The target is a DNA starvation/stationary phase protection protein from Bacillota. Its site is a mostly helical surface that mixes acidic, basic and hydrophobic side chains, together with a short stretch of loop.

Target sequence: MKKLNTYLANLAFGNVKLHNLHWNLEGSQFKQVHEYLEVLYDEGFAYLDEVAELLKMQGITPLSSMKEYVAETTLSDLEQRSFTDREAIELALEYVKEMNEFALDVRKAADEEGNFYVANMMEDHSTAYLKHKWFLSSMLKNLK

Starting antibody Fv: VH: QITLKESGPTLVKPTQTLTLTCTVSGFSEGSFRDHWIRQPPGKALEWLGVIRGSGMPYYNAAFMSRLTITKDNSKNQVVLTMNNMDPVDTATYYCARIDLVYMENYYWGQGTLVTVSS VL: DIQMTQSPSSLSASVGDRVTITCKASQDIGLELAWYQQKPGKAPKLLIYDANERVTGVPDRFSGSGYGTDFTFTISSLQPEDIATYFCQQDLQAPWTFGQGTKLEIK

Predicted structure:
């Protein structure tokens, strides 16, 4: 269950990274990319709540502060700057791939412990991440 | 262009510690990760582990108890340390730098054969 | 761990022949499969990623297909320079795992 709290930290930290991309986007396909980043961080925020509540239901205190999230995250920080459409899509794709990788790692640990609730949730999240990988990869191929 | 070169001993005695250094020349943009992969003679490749840009390693559970991967960004080096070597660990060891986003952006070293024998 | 089972283990064919190699994953990996070519004493060379995407510069005669657990690699018209060992790899989940390889020889 330590891994699930690390995943929670990644969701919280990643949400800030996605907002950085969303706010600082400067590109010719601004509307399309801007709106898709919103889809990602809205979904990530919903997952944050789901994971924190599942931890509570299983008697484990969820990480709940910015200091804890920064200390536990396995994601690299994203400095504030302007981003092109290409850069934003590349960084969003990196985020989605990293989150899927970690979700599957959590799923594996949950399966080994017989924790069906955590395993099922990670399967659902992984399915969503794979769909986002498809969409983001397609957007990247279609850029000039 | 990025090139990778493995360096270290080619002969190691059983129980000794192997240290291999992957020196990375050149720079490219991307979300690169650095992997160690080995190939025993006549056998399939075995993935040993990866180190991320953050410096966080992740290891194959089969080797985790005796494996350490570290990165020295000032020297552009990725280091593999493997304790308690055994003759079954005889293999060609490769380092590879692979882009997480653009998978066809990959760079493998030429490999170094490490023989473990008395 | 996801096991990758490849067949055949060796194959002999004539120049111009169509060559087919299969790879089976022990669980559903979607499209997360790569095909490599390895010549003796050399590092692996990536030919196909995401099951069916050819690396830039790889000849059109090389192709991949499949989804889930069953994957196929095809050389449409075998050339002399294609002598090598070919193997698949899944990259969905760590640890990365590789097929045992198919040694391709020309008659």
């Amino acid at each position: 269950m330590k891994k699930l709290n690390t995943y929670l930290a990644n969701l919280a930290f990643g949400n800030v990274k996605l907002h950085n991309l969303h706010w600082n986007l400067e590109g010719s396909q601004f509307k399309q990319v801007h709106e898709y980043l919103e889809v990602l961080y809205d979904e990530g925020f919903a997952y944050l709540d789901e994971v924190a509540e599942l931890l509570k239901m299983q008697g484990i205190t969820p990480l709940s502060s910015m200091k804890e999230y920064v200390a536990e995250t396995t994601l690299s920080d994203l400095e504030q700057r302007s981003f092109t459409d290409r850069e934003a899509i590349e960084l969003a794709l990196e985020y989605v791939k990293e989150m899927n990788e970690f979700a599957l790692d959590v799923r594996k640990a949950a399966d080994e412990e017989g924790n069906f609730y955590v395993a099922n949730m990670m399967e659902d999240h992984s399915t969503a991440y794979l769909k986002h990988k498809w969409f983001l990869s397609s957007m990247l191929k279609n850029l000039k | 262009q990025i090139t990778l070169k493995e360096s270290g001993p080619t002969l190691v005695k059983p129980t000794q510690t192997l240290t291999l250094t992957c020196t990375v020349s050149g720079f490219s943009e991307g979300s690169f990760r650095d992997h160690w992969i080995r190939q025993p003679p006549g056998k399939a490749l075995e993935w040993l582990g990866v180190i991320r840009g953050s410096g966080m390693p992740y290891y194959n559970a089969a080797f985790m108890s005796r494996l350490t991967i570290t990165k020295d960004n000032s020297k552009n080096q990725v280091v593999l340390t493997m304790n308690n070597m055994d003759p079954v660990d005889t293999a060609t060891y490769y380092c590879a730098r692979i882009d997480l986003v653009y998978m066809e952006n990959y760079y493998w070293g030429q490999g170094t054969l490490v023989t473990v024998s008395s | 761990d996801i096991q990758m089972t490849q067949s055949p283990s060796s194959l002999s064919a004539s120049v111009g022949d169509r060559v087919t190699i299969t790879c089976k994953a022990s669980q559903d990996i979607g499209l997360e499969l790569a095909w490599y070519q390895q010549k003796p004493g050399k590092a692996p060379k990536l030919l196909i990623y995401d099951a069916n995407e050819r690396v830039t510069g790889v000849p059109d005669r090389f192709s991949g297909s499949g989804y889930g657990t069953d994957f196929t690699f095809t050389i449409s018209s075998l050339q002399p320079e294609d002598i090598a060992t070919y193997f698949c790899q899944q990259d969905l989940q760590a640890p990365w795992t590789f097929g045992q390889g198919t040694k391709l020889e020309i008659k």

Numbering runs sequentially along each chain. Antibody residues are marked heavy or light, and all others belong to the target. Every structure and every verdict on binding here is computed, not measured. Each mutant is built on and compared with the reference, the best design so far.

## Mutant 1

Heavy L100 rests against E94 and K97, with a backbone hydrogen bond to K97, while light D50 forms a salt bridge with K133. With heavy L100→V and light D50→N, is binding tightened or loosened?

Greatly loosened, by prediction, and no reliable placement emerges. Shortening the leucine or removing the charge could each be responsible.

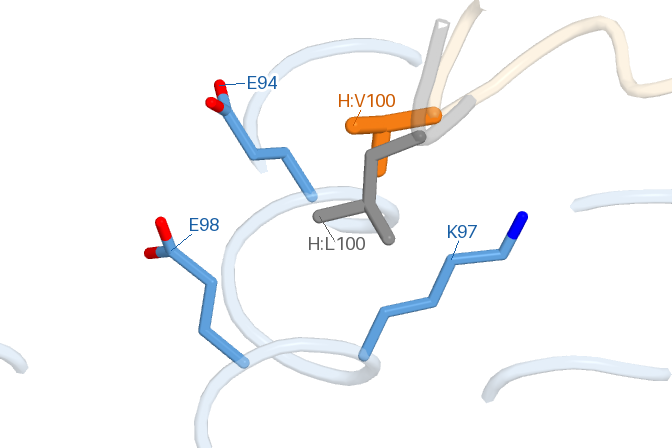
Heavy L100→V, old side chain gray and new orange, with target E94, K97 and E98 in blue. The close-ups each come from a single predicted structure, whose polar contacts are dashed; only those that persist from model to model count as bonds in the text.

## Mutant 2

Heavy R33 forms salt bridges with E98 and E101, and heavy L100 lies against E94 and K97. Do heavy R33→S and heavy L100→P leave binding intact?

No, predicted binding is badly impaired, and the complex is uncertain. Serine lacks the charge and proline constrains the backbone, so either may contribute.

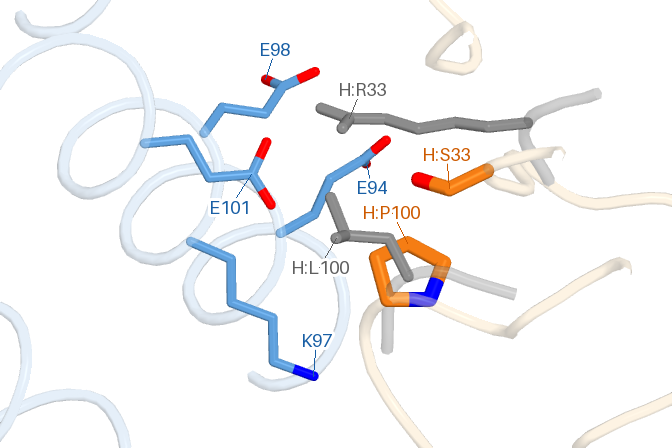
Heavy L100→P and heavy R33→S with target E94, K97, E98 and E101.

## Mutant 3

Heavy S54, in CDR-H2, only grazes T74 and S76. Before heavy S54→N goes on an order sheet, does it hurt binding?

No, it is predicted to help. Asparagine hydrogen-bonds to S76 and the backbone of T74, probably because its amide reaches farther than serine's hydroxyl. This mutant becomes the reference.

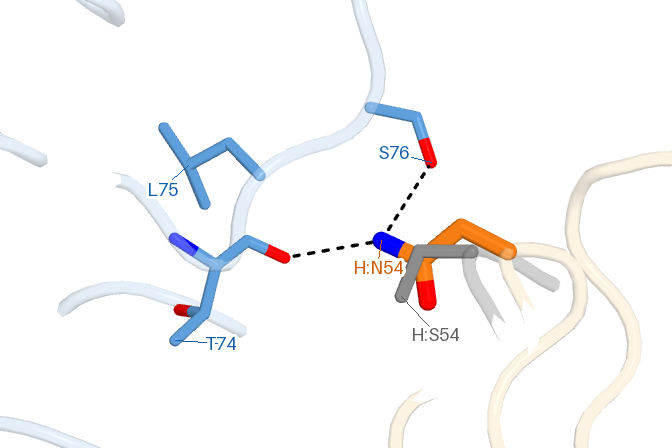
Heavy S54→N with target T74, L75 and S76.

## Mutant 4

Heavy R33 pairs with E98 and E101, and light E53, in CDR-L2, with K141. What do heavy R33→Y and light E53→R do to affinity?

They lower computed affinity sharply, leaving no trustworthy arrangement. Both plausibly spoil charge pairing: tyrosine is neutral, and arginine would repel K141.

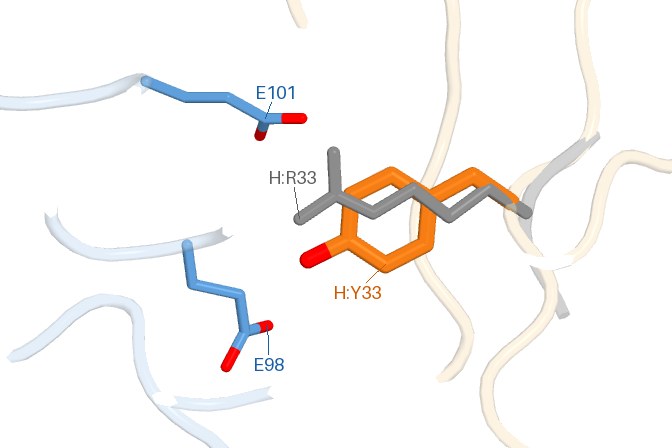
Heavy R33→Y, overlaid on the reference pose, with target E98 and E101.

## Mutant 5

Heavy G30, in CDR-H1, has no lasting target contact, whereas heavy L100 meets E94 and K97. Is heavy G30→E with heavy L100→H predicted to improve on the reference?

No, it is a long step backward, with no dependable structure. Histidine may fit the leucine's space poorly, or the loop may need glycine's flexibility.

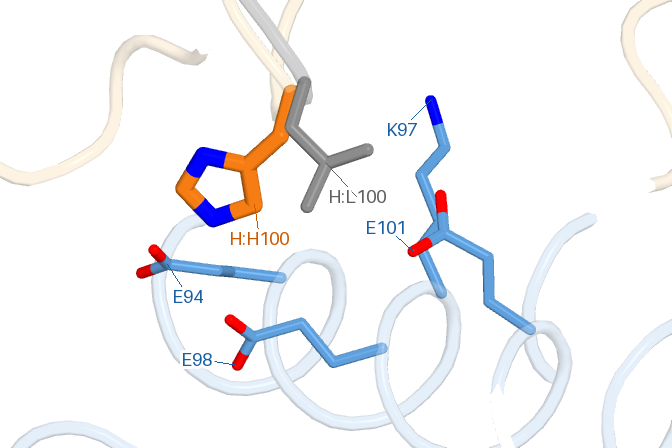
Heavy L100→H, overlaid on the reference pose, with target E94, K97, E98 and E101.

## Mutant 6

Consider heavy M103→E and light Q93→M. The original methionine brushes K97 and K133, and the glutamine skims L104 and K108. Is binding raised, lowered or preserved?

Roughly preserved, in the prediction. Heavy E103 forms salt bridges with K97 and K133, and light M93 leans on K108. These added contacts do not explain the flat result, and the reference stays.

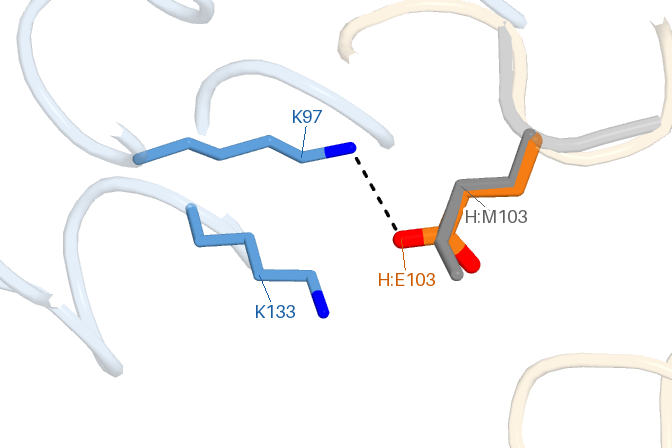
Heavy M103→E with target K97 and K133.

## Mutant 7

In CDR-H3, heavy L100 touches E94 and K97, while heavy Y102 hydrogen-bonds to R86 and E90 and lies against E90 and L140. Do heavy L100→V and heavy Y102→T tighten or loosen binding?

They loosen modelled binding severely, and the antibody's position becomes unclear. The shorter, branched side chains may fail to reach their partners.

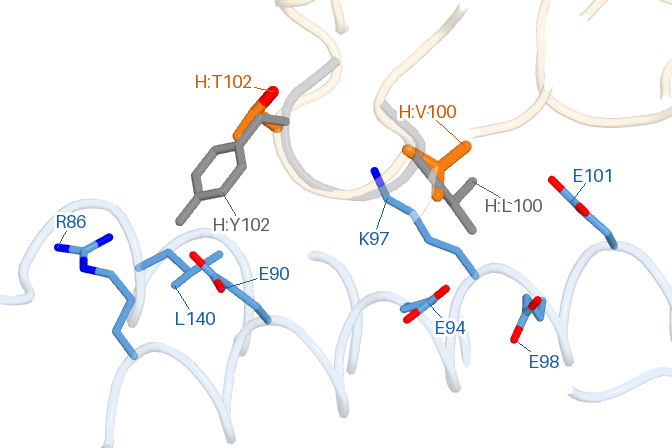
Heavy L100→V and heavy Y102→T, overlaid on the reference pose, with target R86, E90, E94, K97, E98, E101 and L140.

## Mutant 8

Heavy Y102 engages R86, E90 and L140, while light Q93 hardly reaches L104 and K108. Does binding survive heavy Y102→H and light Q93→W intact?

No, it is predicted to suffer greatly, with no convincing fit. Histidine may not span the tyrosine's contacts, or tryptophan may crowd CDR-L3.

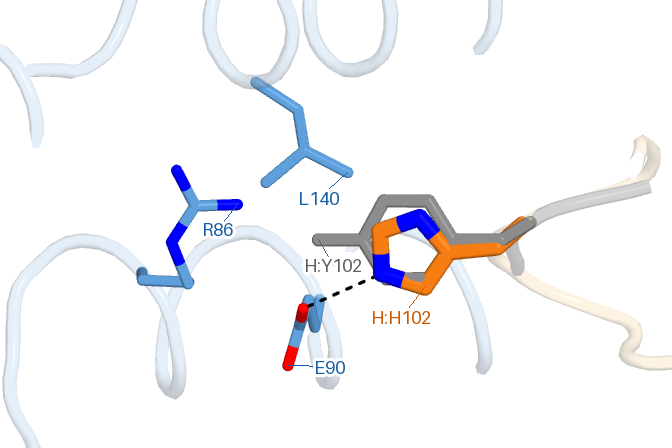
Heavy Y102→H with target R86, E90 and L140.

## Mutant 9

Heavy G30 has no steady partner, and light E53 pairs with K141. Before anyone orders heavy G30→F with light E53→R, would they hurt binding?

Yes, predicted binding suffers badly, and the placement is unreliable. Repulsion from K141 is a reasonable suspect, though the added ring cannot be cleared.

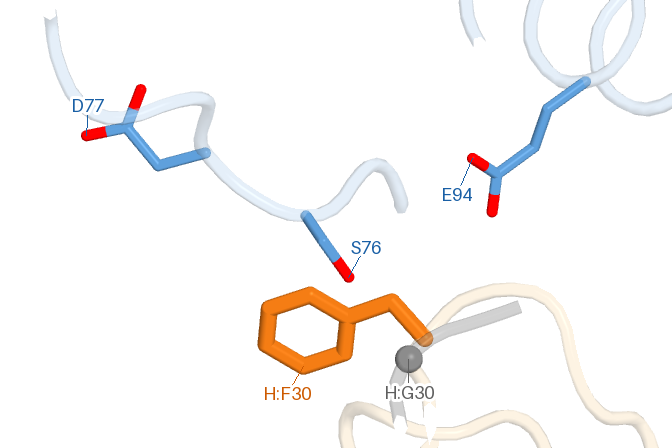
Heavy G30→F, overlaid on the reference pose, with target S76, D77 and E94.

## Mutant 10

Heavy Y58, in CDR-H2, touches and hydrogen-bonds to D105, and light E53 bridges to K141. What happens to affinity with heavy Y58→R and light E53→R?

Computed affinity falls steeply, and no clear complex results. Every mutant carrying light E53→R has fared similarly, which casts suspicion on the charge reversal without isolating it.

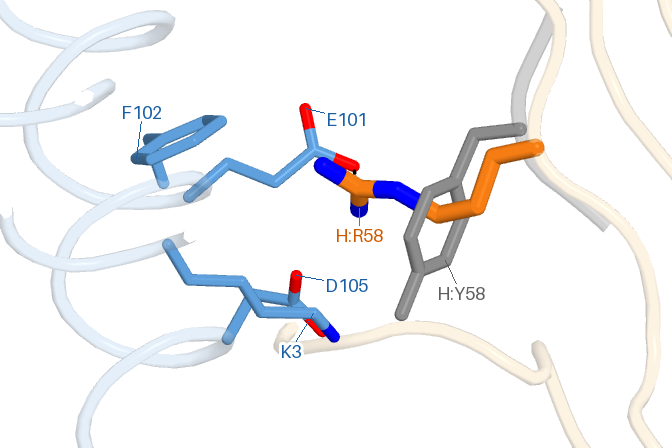
Heavy Y58→R with target K3, E101, F102 and D105.

## Mutant 11

Heavy R33 reaches from CDR-H1 to E98 and E101. Would heavy R33→K be a predicted improvement?

No, it is a large setback, leaving the contacts uncertain. Since lysine keeps the charge, the site probably needs arginine's reach and its broad, hydrogen-bonding guanidinium group.

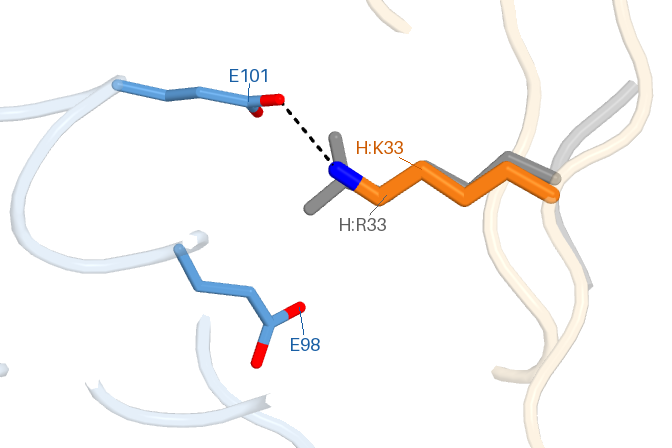
Heavy R33→K with target E98 and E101.

## Mutant 12

Consider heavy M103→E and light A94→Y. The methionine lightly touches K97 and K133, and the alanine, in CDR-L3, just reaches K108. Do the swaps raise, lower or preserve binding?

They raise predicted binding, and both enter the reference. Heavy E103 bridges to K97 and K133, while light Y94 settles against E101. The same glutamate brought no net gain in mutant 6, so the tyrosine may matter, but neither is tested alone.

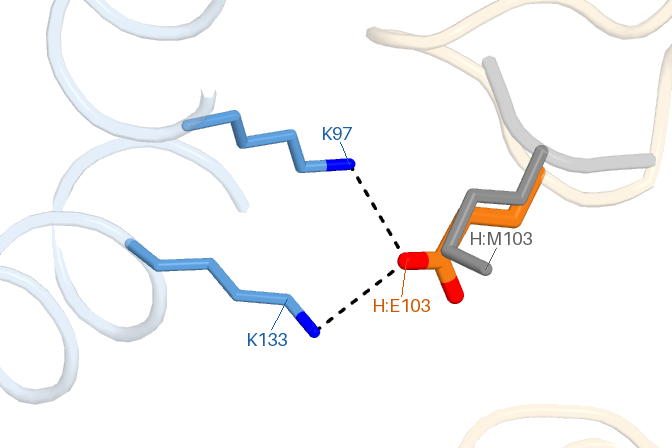
Heavy M103→E with target K97 and K133.

## Mutant 13

Heavy L100 sits against E94 and K97, and light Q93 now rests on L104. With heavy L100→E and light Q93→W, is binding tighter or looser?

Far looser, as modelled, with no credible placement. Glutamate may be repelled by E94, and tryptophan may be too bulky.

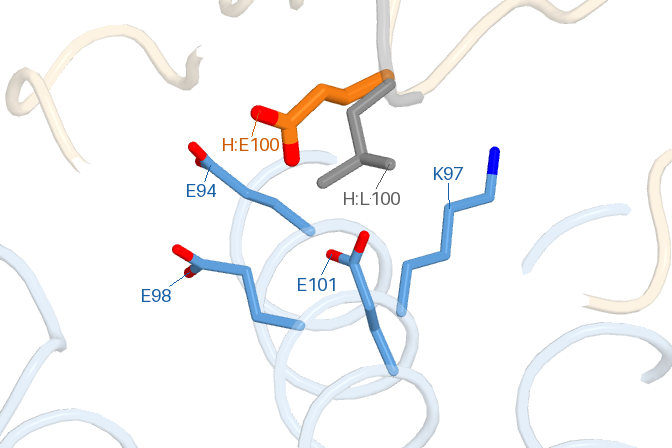
Heavy L100→E with target E94, K97, E98 and E101.

## Mutant 14

Heavy M56 touches T74, while light G30, in CDR-L1, makes no consistent contact. Do heavy M56→Y and light G30→F leave binding intact?

Yes, and they are predicted to improve it, so both join the reference. Heavy Y56 covers T74 and F102, while light F30 and light L92 meet L130. Heavy R52 trades E101 for E98 and gains a hydrogen bond to the T74 backbone. Hydrogen bonds from heavy Y58 to D105 and from the heavy V101 backbone to K97 disappear. Added hydrophobic contact probably outweighs those losses, though the credit cannot be divided.

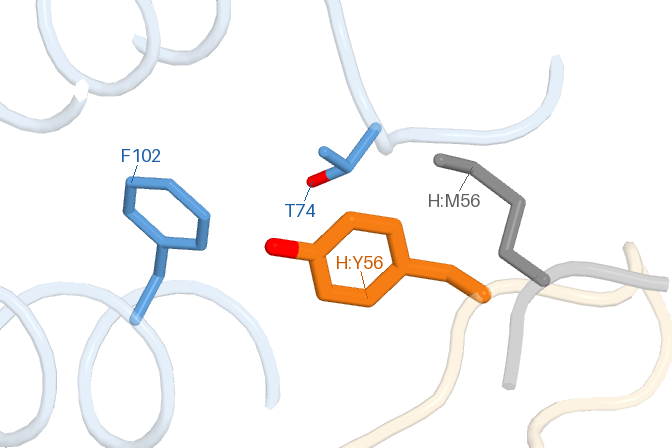
Heavy M56→Y with target T74 and F102.

## Mutant 15

Heavy V101, in CDR-H3, nestles against E90 and E94. What does heavy V101→R do to affinity?

It lowers predicted affinity greatly, although arginine touches E90 and L91 and forms a salt bridge with E94. Elsewhere, heavy R52 shifts from E98 and the T74 backbone to E101 and D105, and heavy N54 loses its bond to S76. Accommodating the longer side chain may disturb the wider interface.

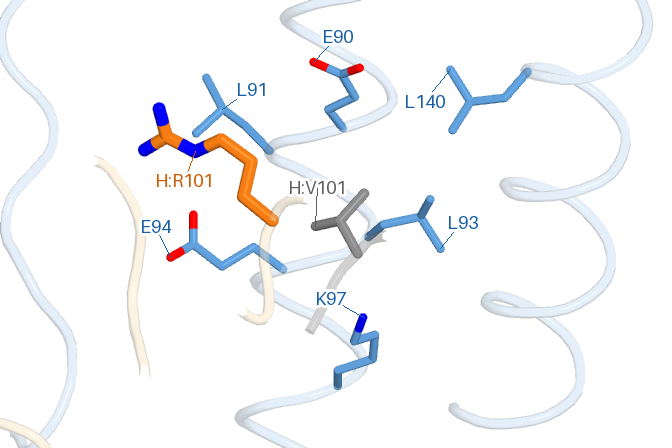
Heavy V101→R with target E90, L91, L93, E94, K97 and L140.

## Mutant 16

Heavy S31 hydrogen-bonds to E94, and heavy Y102 to R86 and E90. Is heavy S31→D with heavy Y102→F expected to improve on the reference?

No, it is a step backward. Phenylalanine still lies against E90 and L140 but loses the hydrogen bonds, while aspartate brings negative charge near E94 and E98. Either could outweigh a new contact between heavy V101 and L93.

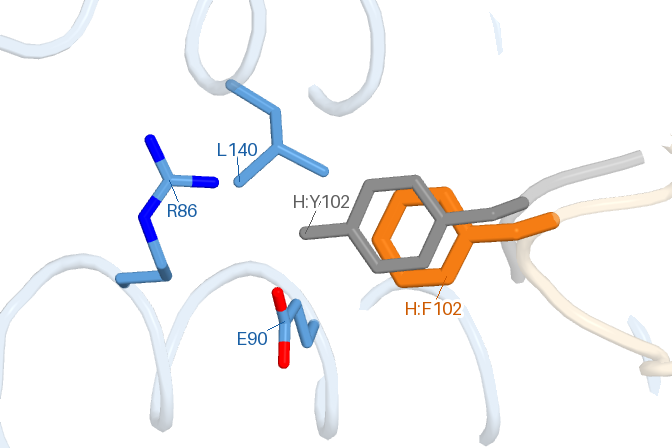
Heavy Y102→F with target R86, E90 and L140.

## What the target wants

The best design is mutant 14, carrying heavy S54→N, heavy M56→Y, heavy M103→E, light G30→F and light A94→Y. Its interface is modelled with confidence, and its predicted binding is far better than the starting design's.

Final sequence: VH: QITLKESGPTLVKPTQTLTLTCTVSGFSEGSFRDHWIRQPPGKALEWLGVIRGNGYPYYNAAFMSRLTITKDNSKNQVVLTMNNMDPVDTATYYCARIDLVYEENYYWGQGTLVTVSS VL: DIQMTQSPSSLSASVGDRVTITCKASQDIFLELAWYQQKPGKAPKLLIYDANERVTGVPDRFSGSGYGTDFTFTISSLQPEDIATYFCQQDLQYPWTFGQGTKLEIK

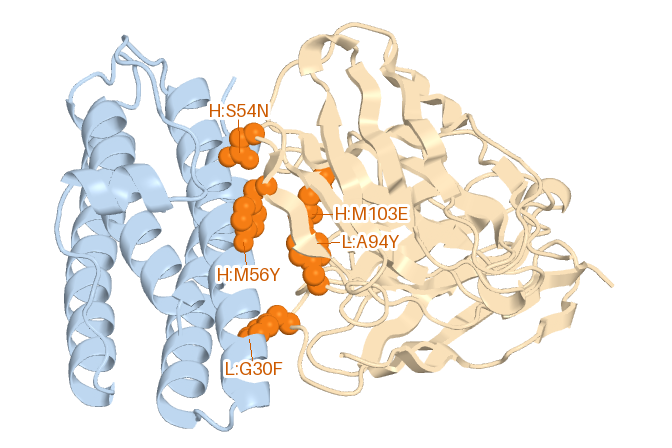
The final complex, with the target pale blue, the antibody pale orange and side chains that differ from the start as orange spheres.

The predictions favor arginine at heavy 33 facing E98 and E101, and a CDR-H3 with leucine at heavy 100, compact valine at heavy 101 and tyrosine at heavy 102. They also favor acids opposite the target's lysines: heavy E103 at K97 and K133, light E32 and light D50 at K133, and light E53 at K141. Around these, they favor an amide at heavy 54 for the target's loop, and aromatic rings at heavy 56, light 30 and light 94 against F102, L130 and E101, respectively.

Single swaps argue against lysine at heavy 33 and arginine at heavy 101, so a complementary charge is not enough. Paired swaps warn, less decisively, against replacing heavy L100 or heavy Y102, reversing the charge of light E53, or placing an acid at heavy 31 beside the target's glutamates.